# Interface mutations in an antibody Fv against a bacterial DUF2023 domain-containing protein

The target, a bacterial DUF2023 domain-containing protein: MKVFNHHLYEYEKGLRNLILHTTKSKHQDFMVRRLENKQIAYVIYPVSAKKINIFFGDQNCIEVIKKINKADLKAYTDEEDFILGIMLGYDRLKQCERYLQRKDQKAELKAV

The starting Fv, with heavy and light chains each numbered sequentially: VH: EVTLKESGPALVKPTQTLTLTCTFSGFSLSTKMGVVGWIRQPPGKALEWLANIFFFNSEKYNPSLKNRLTISKDTSKNQVVLTMTNMDPVDTATYYCAREDDEVQEVWGQGTMVTVSS VL: DIQMTQSPSSLSASVGDRVTITCLASEDIYELLAWYQQKPGKAPKLLIYAADKLASGVPSRFSGSGSGTDYTLTISSLQPEDFATYYCQQYLKLPDTFGGGTKVEIK

The predicted pose of the binder on its target:
């Protein structure tokens, strides 16, 4: 609960535009109630029987996540991974490097 | 000042469907809804949560009432509506609507007594 | 569902007395507990939320405490207007569930 409340505080102060929080499924109802009460957009994906990924933040960021519609982050394409990293507020130059490395890695595997 | 008022029939016959309306004053559901719910209280007994409706139109229901409940909002009328099917004398209670805002303030309606008898 | 067991079911006390009401949850509710006061013919009024936080406009003689499964409402000096029934409620998981109530009567 303290981590969720801190993320919520950061979003409300404008420090983040999109939050990804992995937490226990049993906390889902409380977090949904809080986000709904504050009219903050969100989407939830199961990770396991006892864990969820909750995304919350800017409505447009959430719509992008919903358009991707993948519970497993490992199934994100290189483009989707790049978009997510930028929306999460990661260093944009490091995200560019990550994207290019992933593309180069796939190109090398294909050539073999 | 935010106020809520329940309206609906005071008397319902067994098997009939109950429709209750919660009308909001002092703010608009379209701008700052919060969490709106329905709670009932049989005479001399404890409170029982029935349903919540959220800003993004998600609805949650008490599972003990086995799909008898439907909650909806009509933002143009500034209302939240509860429908409860197949009424029975054990459903005799005072029915309240309530709203919680993001500052943890709660406002309840005055309640409306619904009697279910033949 | 999380069950809330409230005790006592009723009590009698004099003006000025310290009154304690307890609420036991069937599992850890992580301090997500509210206390309500209800007078006859009236809607419930929120007193305490998050186990120990006083709601707006509530007199400071009301206080809440507890953690895990065990929670307490205390009225430090009972006043004539405190004659009412008190309920606890958990809001960790749906369905929200209420205690059976404690009727406080003035001697």
């Amino acid at each position: 609960m303290k981590v969720f409340n801190h993320h919520l505080y950061e979003y409300e102060k404008g420090l983040r535009n999109l939050i990804l929080h992995t937490t226990k499924s049993k906390h889902q109802d409380f977090m949904v109630r809080r986000l709904e009460n504050k009219q903050i957009a969100y989407v939830i994906y199961p990770v396991s029987a006892k864990k969820i990924n909750i995304f919350f933040g800017d409505q447009n960021c959430i719509e992008v996540i919903k358009k991707i519609n993948k519970a497993d982050l490992k199934a994100y394409t290189d483009e989707e991974d790049f978009i997510l990293g930028i929306m999460l507020g990661y260093d944009r130059l490091k995200q560019c490097e990550r994207y290019l490395q992933r593309k180069d890695q796939k190109a090398e595997l294909k050539a073999v | 000042e935010v106020t809520l008022k329940e309206s609906g029939p005071a008397l319902v016959k067994p098997t009939q469907t109950l429709t209750l309306t919660c009308t909001f004053s002092g703010f608009s559901l379209s701008t700052k809804m919060g969490v709106v719910g329905w709670i009932r209280q049989p005479p001399g007994k404890a409170l029982e949560w029935l349903a919540n409706i959220f800003f993004f139109n998600s609805e949650k229901y008490n599972p003990s009432l086995k799909n008898r409940l439907t909650i909806s909002k009509d933002t143009s009328k500034n209302q939240v509506v509860l429908t409860m099917t197949n009424m029975d004398p054990v459903d005799t209670a005072t029915y309240y609507c309530a709203r919680e805002d993001d500052e943890v303030q709660e406002v309840w309606g005055q309640g409306t007594m619904v009697t279910v008898s033949s | 569902d999380i069950q809330m067991t409230q005790s006592p079911s009723s009590l009698s006390a004099s003006v000025g007395d310290r009154v304690t009401i307890t609420c036991l949850a069937s599992e850890d509710i992580y301090e997500l507990l509210a206390w309500y006061q209800q007078k006859p013919g009236k809607a419930p009024k929120l007193l305490i939320y998050a186990a120990d936080k006083l709601a707006s406009g509530v007199p400071s003689r009301f206080s809440g405490s507890g953690s895990g499964t065990d929670y307490t409402l205390t009225i430090s000096s009972l006043q004539p207007e405190d004659f009412a029934t008190y309920y606890c409620q958990q809001y960790l998981k749906l369905p929200d569930t209420f205690g059976g109530g404690t009727k406080v009567e003035i001697k």

All structures and effects described here are predicted rather than measured, and real binding may differ.

## 1. Heavy F56Y and light D96F

Heavy F56Y with light D96F gives a large predicted loss against the starting design. Originally, heavy F56 lies against target E36 and Q39 through Y42, while light D96 forms a salt bridge with target R33. The candidate cannot be placed reliably, and either the added hydroxyl or the lost charge could be responsible.

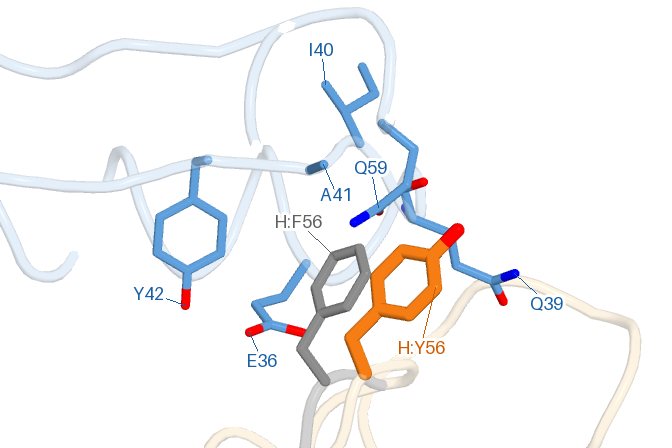
Heavy F56Y overlaid on the earlier pose near target E36 and Q39–Y42, with the old side chain gray, the new one orange and target residues blue. The close-ups each come from a single predicted structure, whose polar contacts are dashed; only those that persist from model to model count as bonds in the text.

## 2. Heavy F54L and F56L

With heavy F54L and F56L, predicted affinity is far lower. In the working design, heavy F54 rests against target R33 and E36, beside the patch covered by heavy F56. No dependable pose emerges, suggesting that leucine, though hydrophobic, cannot replace a flat ring at one or both positions.

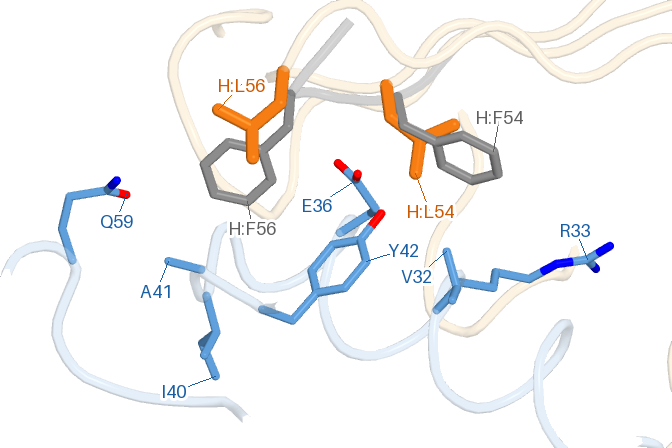
Heavy F54L and F56L overlaid on the earlier pose, near target R33, E36 and Y42.

## 3. Heavy F54V

Heavy F54V alone comes out far behind in the prediction. Its placement is uncertain, but the loss belongs to a single mutation. Short, branched valine probably cannot span the surface of target R33 and E36 that the ring covers.

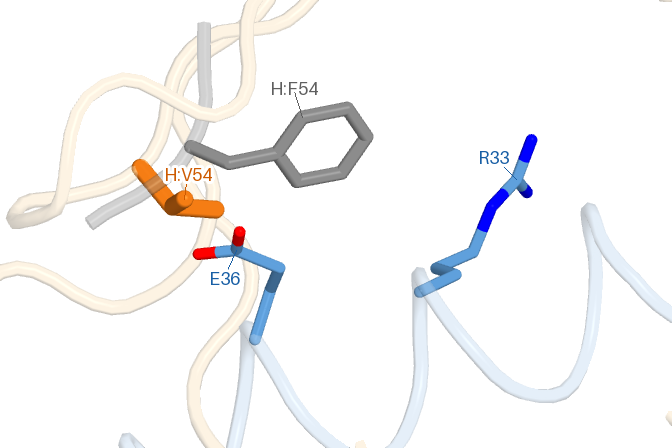
Heavy F54V overlaid on the earlier pose, beside target R33 and E36.

## 4. Heavy F56Y and D102F

The candidate with heavy F56Y and D102F is predicted to bind much more weakly. Beforehand, heavy D102 contacts target N37 and K38, with a backbone hydrogen bond to the former. The new complex is unresolved. Heavy F56Y, shared with candidate 1, falls under suspicion, although the bulky replacement for aspartate could also interfere.

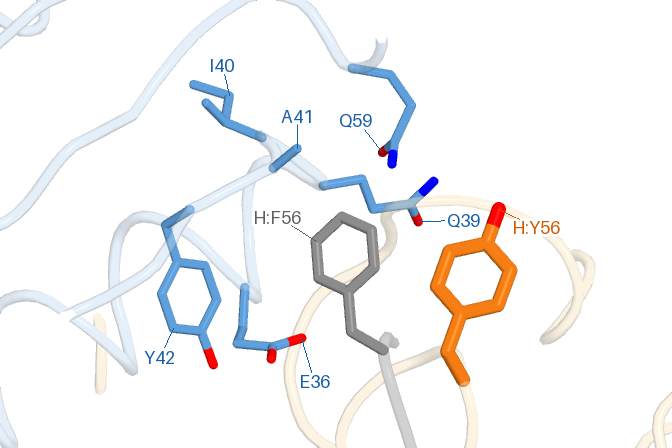
Heavy F56Y superposed on the earlier pose, beside target E36 and Q39–Y42.

## 5. Heavy S58T

Heavy S58T leaves predicted affinity essentially unchanged and is not retained. Serine and threonine both merely graze target E36 and Y42, so the extra methyl group appears to have little to engage.

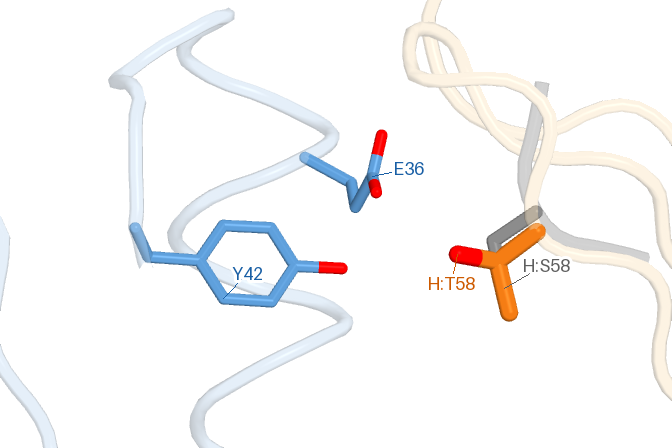
Heavy S58T beside target E36 and Y42.

## 6. Heavy E100K and light D96E

Heavy E100K and light D96E produce a large predicted loss. Heavy E100 sits near target R33 and N37, and light D96 pairs with that same arginine. Lysine may repel it, or the longer glutamate may misalign the salt bridge, but no reliable pose is available to test either idea.

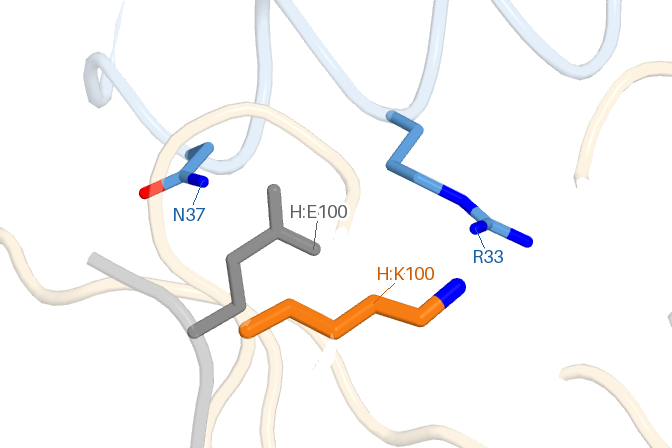
Heavy E100K overlaid on the earlier pose, near target R33 and N37.

## 7. Heavy F54Y and light L92F

Heavy F54Y with light L92F comes out ahead in the prediction and becomes the working design. The heavy-chain ring keeps target E36 and shifts from R33 toward V32. Light F92 settles against target M1, K26 and H27, which leucine only brushes.

Elsewhere, heavy G34 gains a backbone hydrogen bond to target Q39 and heavy V35 meets target E36. Light Y30 shifts its packing from target K26 to M1, and light Y91 leaves target F30. Fuller coverage by the larger side chains plausibly helps, though neither mutation is isolated.

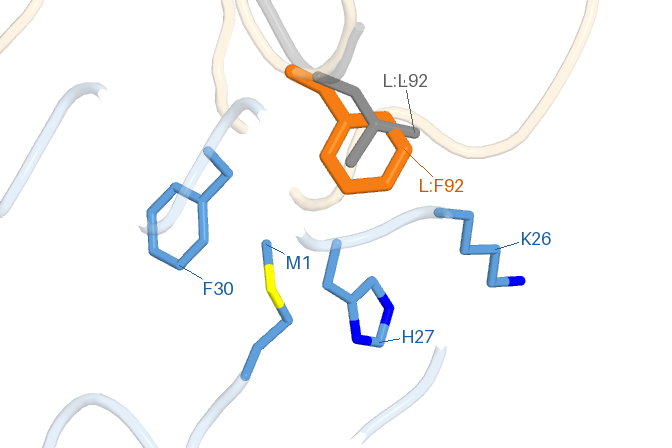
Light L92F among target M1, K26, H27 and F30.

## 8. Heavy N52D and F55Y

Predicted affinity is lower with heavy N52D and F55Y. Heavy Y55 preserves the backbone hydrogen bond to target E36 and the contact with target Q39. Heavy D52 gains a salt bridge to target R33, but heavy E100 loses its own, and light Y30 parts from target M1. The new acid may simply displace an existing partner of the arginine.

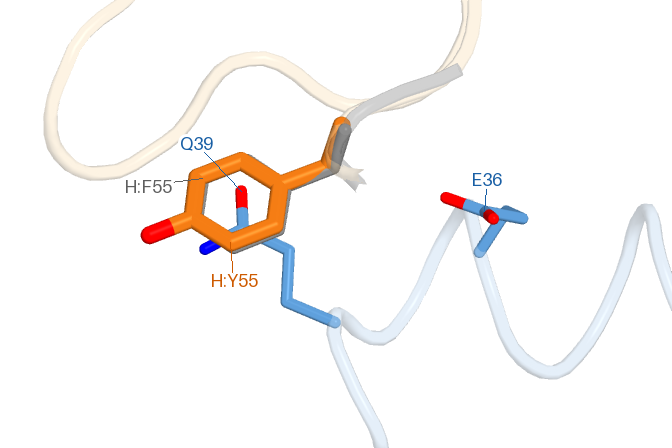
Heavy F55Y beside target E36 and Q39.

## 9. Light K93S

Light K93S yields a predicted gain and is carried forward. Both side chains make only marginal contact with target D29, so lysine has no steady salt bridge to lose. Heavy V35 gains a backbone hydrogen bond to target N37, hinting at a small readjustment, but the local contacts do not explain the gain.

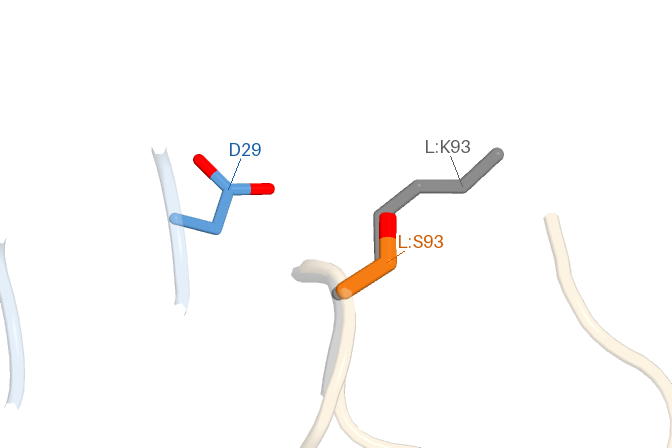
Light K93S near target D29.

## 10. Heavy V35T and Y54H

Together, heavy V35T and Y54H fall far behind in the prediction. In the working design, heavy V35 hydrogen-bonds through the backbone with target N37, and heavy Y54 covers target V32 and E36. The candidate finds no trustworthy pose. Both mutations add polarity, which may suit this closely fitted region poorly.

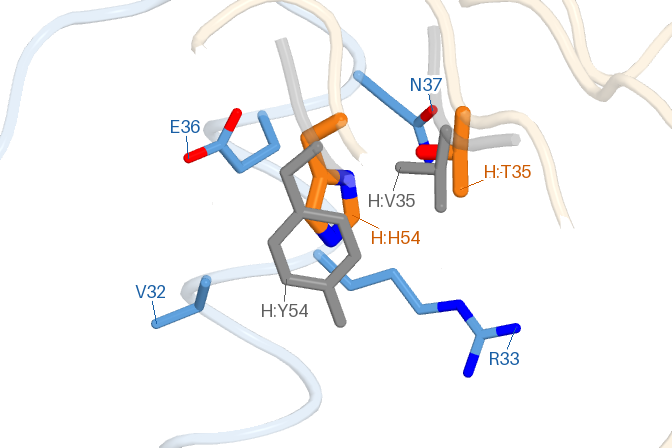
Heavy V35T and Y54H overlaid on the earlier pose, near target V32, R33, E36 and N37.

## 11. Heavy Y54N and D102S

Heavy Y54N with D102S is predicted to bind far more weakly. Its contacts cannot be assigned with confidence. Heavy D102 by now only skims target N37, so removing the ring from target V32 and E36 is the likelier cause, consistent with heavy F54V.

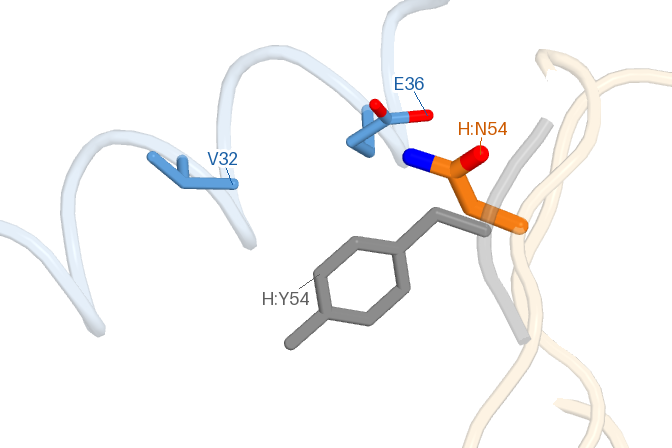
Heavy Y54N superposed on the earlier pose, beside target V32 and E36.

## 12. Heavy T31R and D102G

Heavy T31R and D102G finish about level in the prediction, and neither is kept. Heavy R31 retains threonine's backbone hydrogen bond to target Q39, while heavy G102 makes one to target N37. Reliance on the main chain may explain why such different side chains are tolerated.

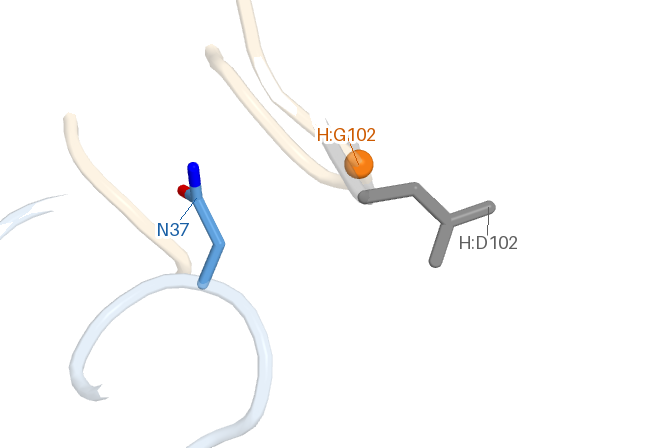
Heavy D102G beside target N37.

## 13. Heavy F56Y and light L94R

Combining heavy F56Y with light L94R brings a large predicted loss. Light L94 ordinarily lies against target D29 and shares a backbone hydrogen bond with it. Arginine could in principle pair with that acid, yet no convincing complex forms. All three candidates containing heavy F56Y fare similarly, which implicates the hydroxyl without isolating it.

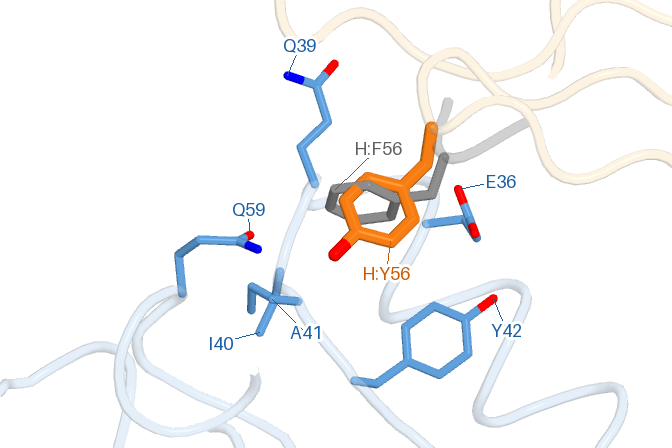
Heavy F56Y overlaid on the earlier pose, facing target E36 and Q39–Y42.

## 14. Heavy F56R and light S93K

With heavy F56R and light S93K, predicted affinity drops sharply. The light mutation restores the less favored lysine near target D29, but earlier designs dock with that lysine, whereas this one has no settled pose. The greater cost probably comes from putting a flexible cation where the ring meets target E36 and Q39 through Y42.

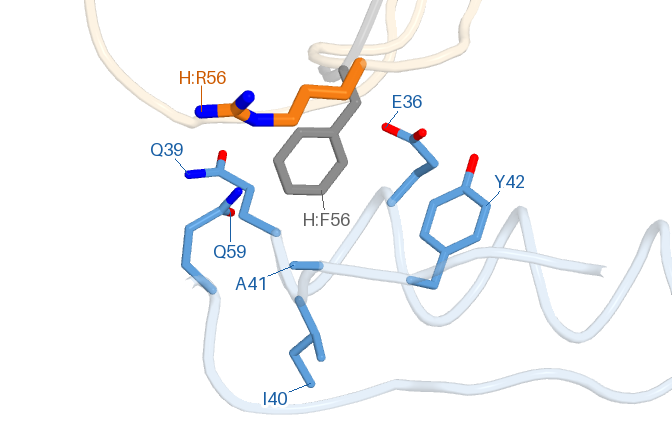
Heavy F56R overlaid on the earlier pose, near target E36 and Q39–Y42.

## 15. Heavy E100Y and light Y91W

Heavy E100Y with light Y91W comes out behind in the prediction. Heavy E100 supplies a salt bridge to target R33 and a hydrogen bond to target N37, whereas tyrosine keeps only a glancing contact with the latter. Light W91 adds a backbone hydrogen bond to target R33, and light Y30 loses its packing against target H27. The new bond apparently cannot make up for these losses.

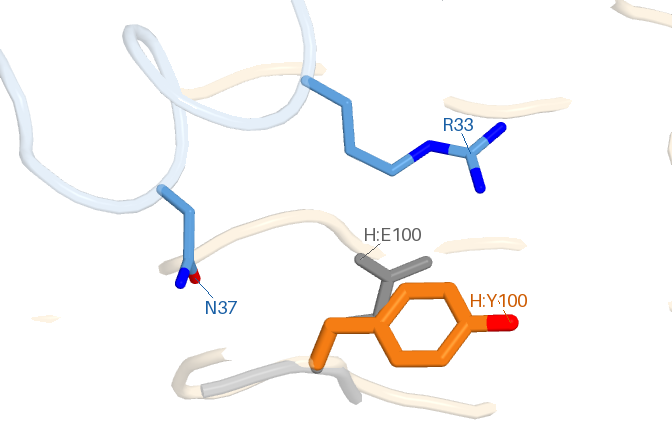
Heavy E100Y beside target R33 and N37.

## 16. Heavy Q105F and light D52N

The candidate carrying heavy Q105F and light D52N is predicted to bind more tightly and becomes the working design. Neither original residue has a persistent target contact. Afterward, heavy F105 just reaches target R33, and light N52 remains apart.

The main change is at heavy E103, which gains packing against target R33 and R34 and a backbone hydrogen bond to R33. Backbone bonds from heavy T31 and M33 to target Q39, and from heavy V35 to target N37, disappear. An indirect repositioning of CDR-H3 is plausible, with either mutation a possible cause.

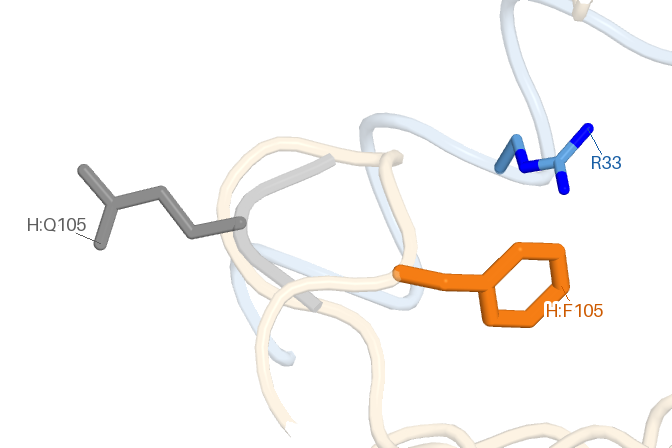
Heavy Q105F near target R33, with the earlier binder overlaid on the candidate's pose.

## 17. Heavy K32E and E103W

Heavy K32E and E103W give a large predicted loss. Heavy W103 lies against target F30 and R34, but gives up glutamate's salt bridge to target R34 and its backbone hydrogen bonds to target R33 and N37. Light Y30 and F92 also lose contact with target M1 and F30, respectively.

Heavy T31, E32 and M33 gain backbone bonds to target Q39, as does heavy V35 to target N37. These seem a poor exchange for the glutamate's network, although heavy K32E may carry its own cost.

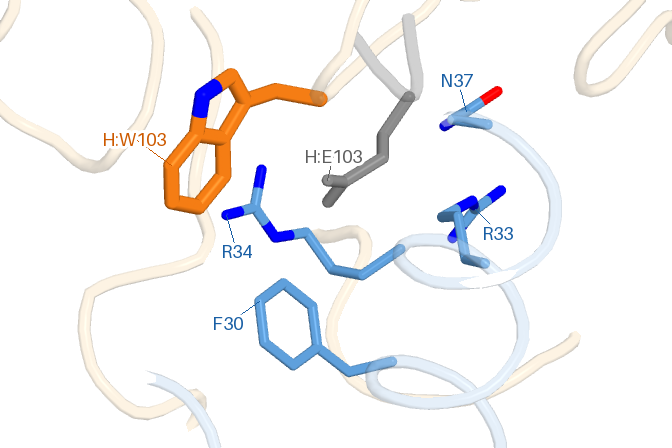
Heavy E103W among target F30, R33, R34 and N37.

## 18. Light Y91R

Light Y91R lowers predicted affinity. Tyrosine scarcely meets target R33, while arginine presses against it and brings like charges together. Heavy E103 loses its packing against target R33 and its backbone bonds to target R33 and N37, although heavy T31, M33 and G34 gain backbone bonds to target Q39. Repulsion probably unsettles the arrangement around the arginine.

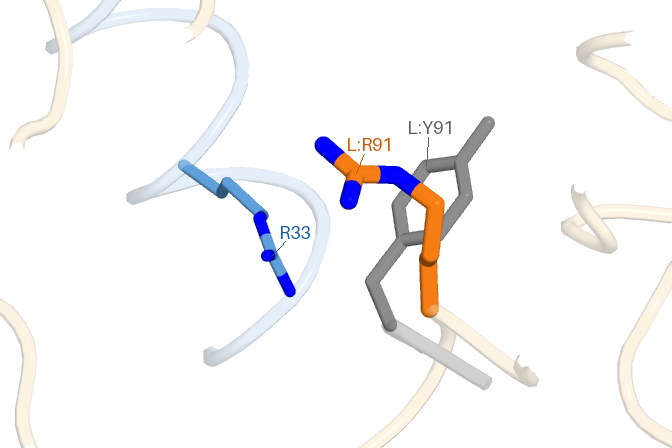
Light Y91R beside target R33.

## The final design and the target's preferences

Candidate 16 is the best overall, with a confidently modelled interface and far higher predicted affinity than the start. It carries heavy F54Y and Q105F together with light D52N, L92F and K93S.

Its sequence: VH: EVTLKESGPALVKPTQTLTLTCTFSGFSLSTKMGVVGWIRQPPGKALEWLANIYFFNSEKYNPSLKNRLTISKDTSKNQVVLTMTNMDPVDTATYYCAREDDEVFEVWGQGTMVTVSS VL: DIQMTQSPSSLSASVGDRVTITCLASEDIYELLAWYQQKPGKAPKLLIYAANKLASGVPSRFSGSGSGTDYTLTISSLQPEDFATYYCQQYFSLPDTFGGGTKVEIK

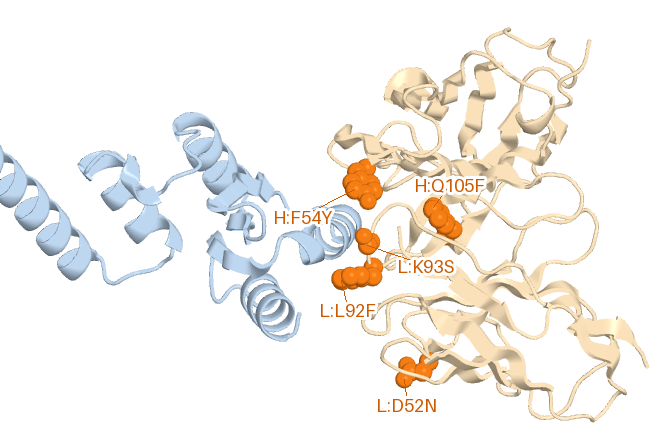
The whole final complex, with the target pale blue, the binder pale orange and side chains that differ from the start as orange spheres.

The predictions favor aromatic CDR-H2 side chains around target E36: tyrosine at heavy 54 toward target V32, phenylalanine at heavy 55 against target Q39, and phenylalanine at heavy 56 across target Q39 through Y42. Heavy V35 adds nonpolar contact with target E36 and N37. Light Y30, L32, F92 and L94 provide rings and aliphatic surface for target M1 and the helical stretch from K26 to F30, with serine preferred over lysine at light 93.

The target's arginines favor well-placed acids, with heavy E100 and light D96 pairing with target R33, and heavy E103 with target R34. The predictions argue against removing these acids, placing positive charge beside target R33, or shrinking heavy 54. Replacing heavy F56, even with tyrosine, also looks unfavorable, although the evidence for this position and for the acids comes from paired mutations. Heavy 31, 58 and 102 appear to allow more freedom.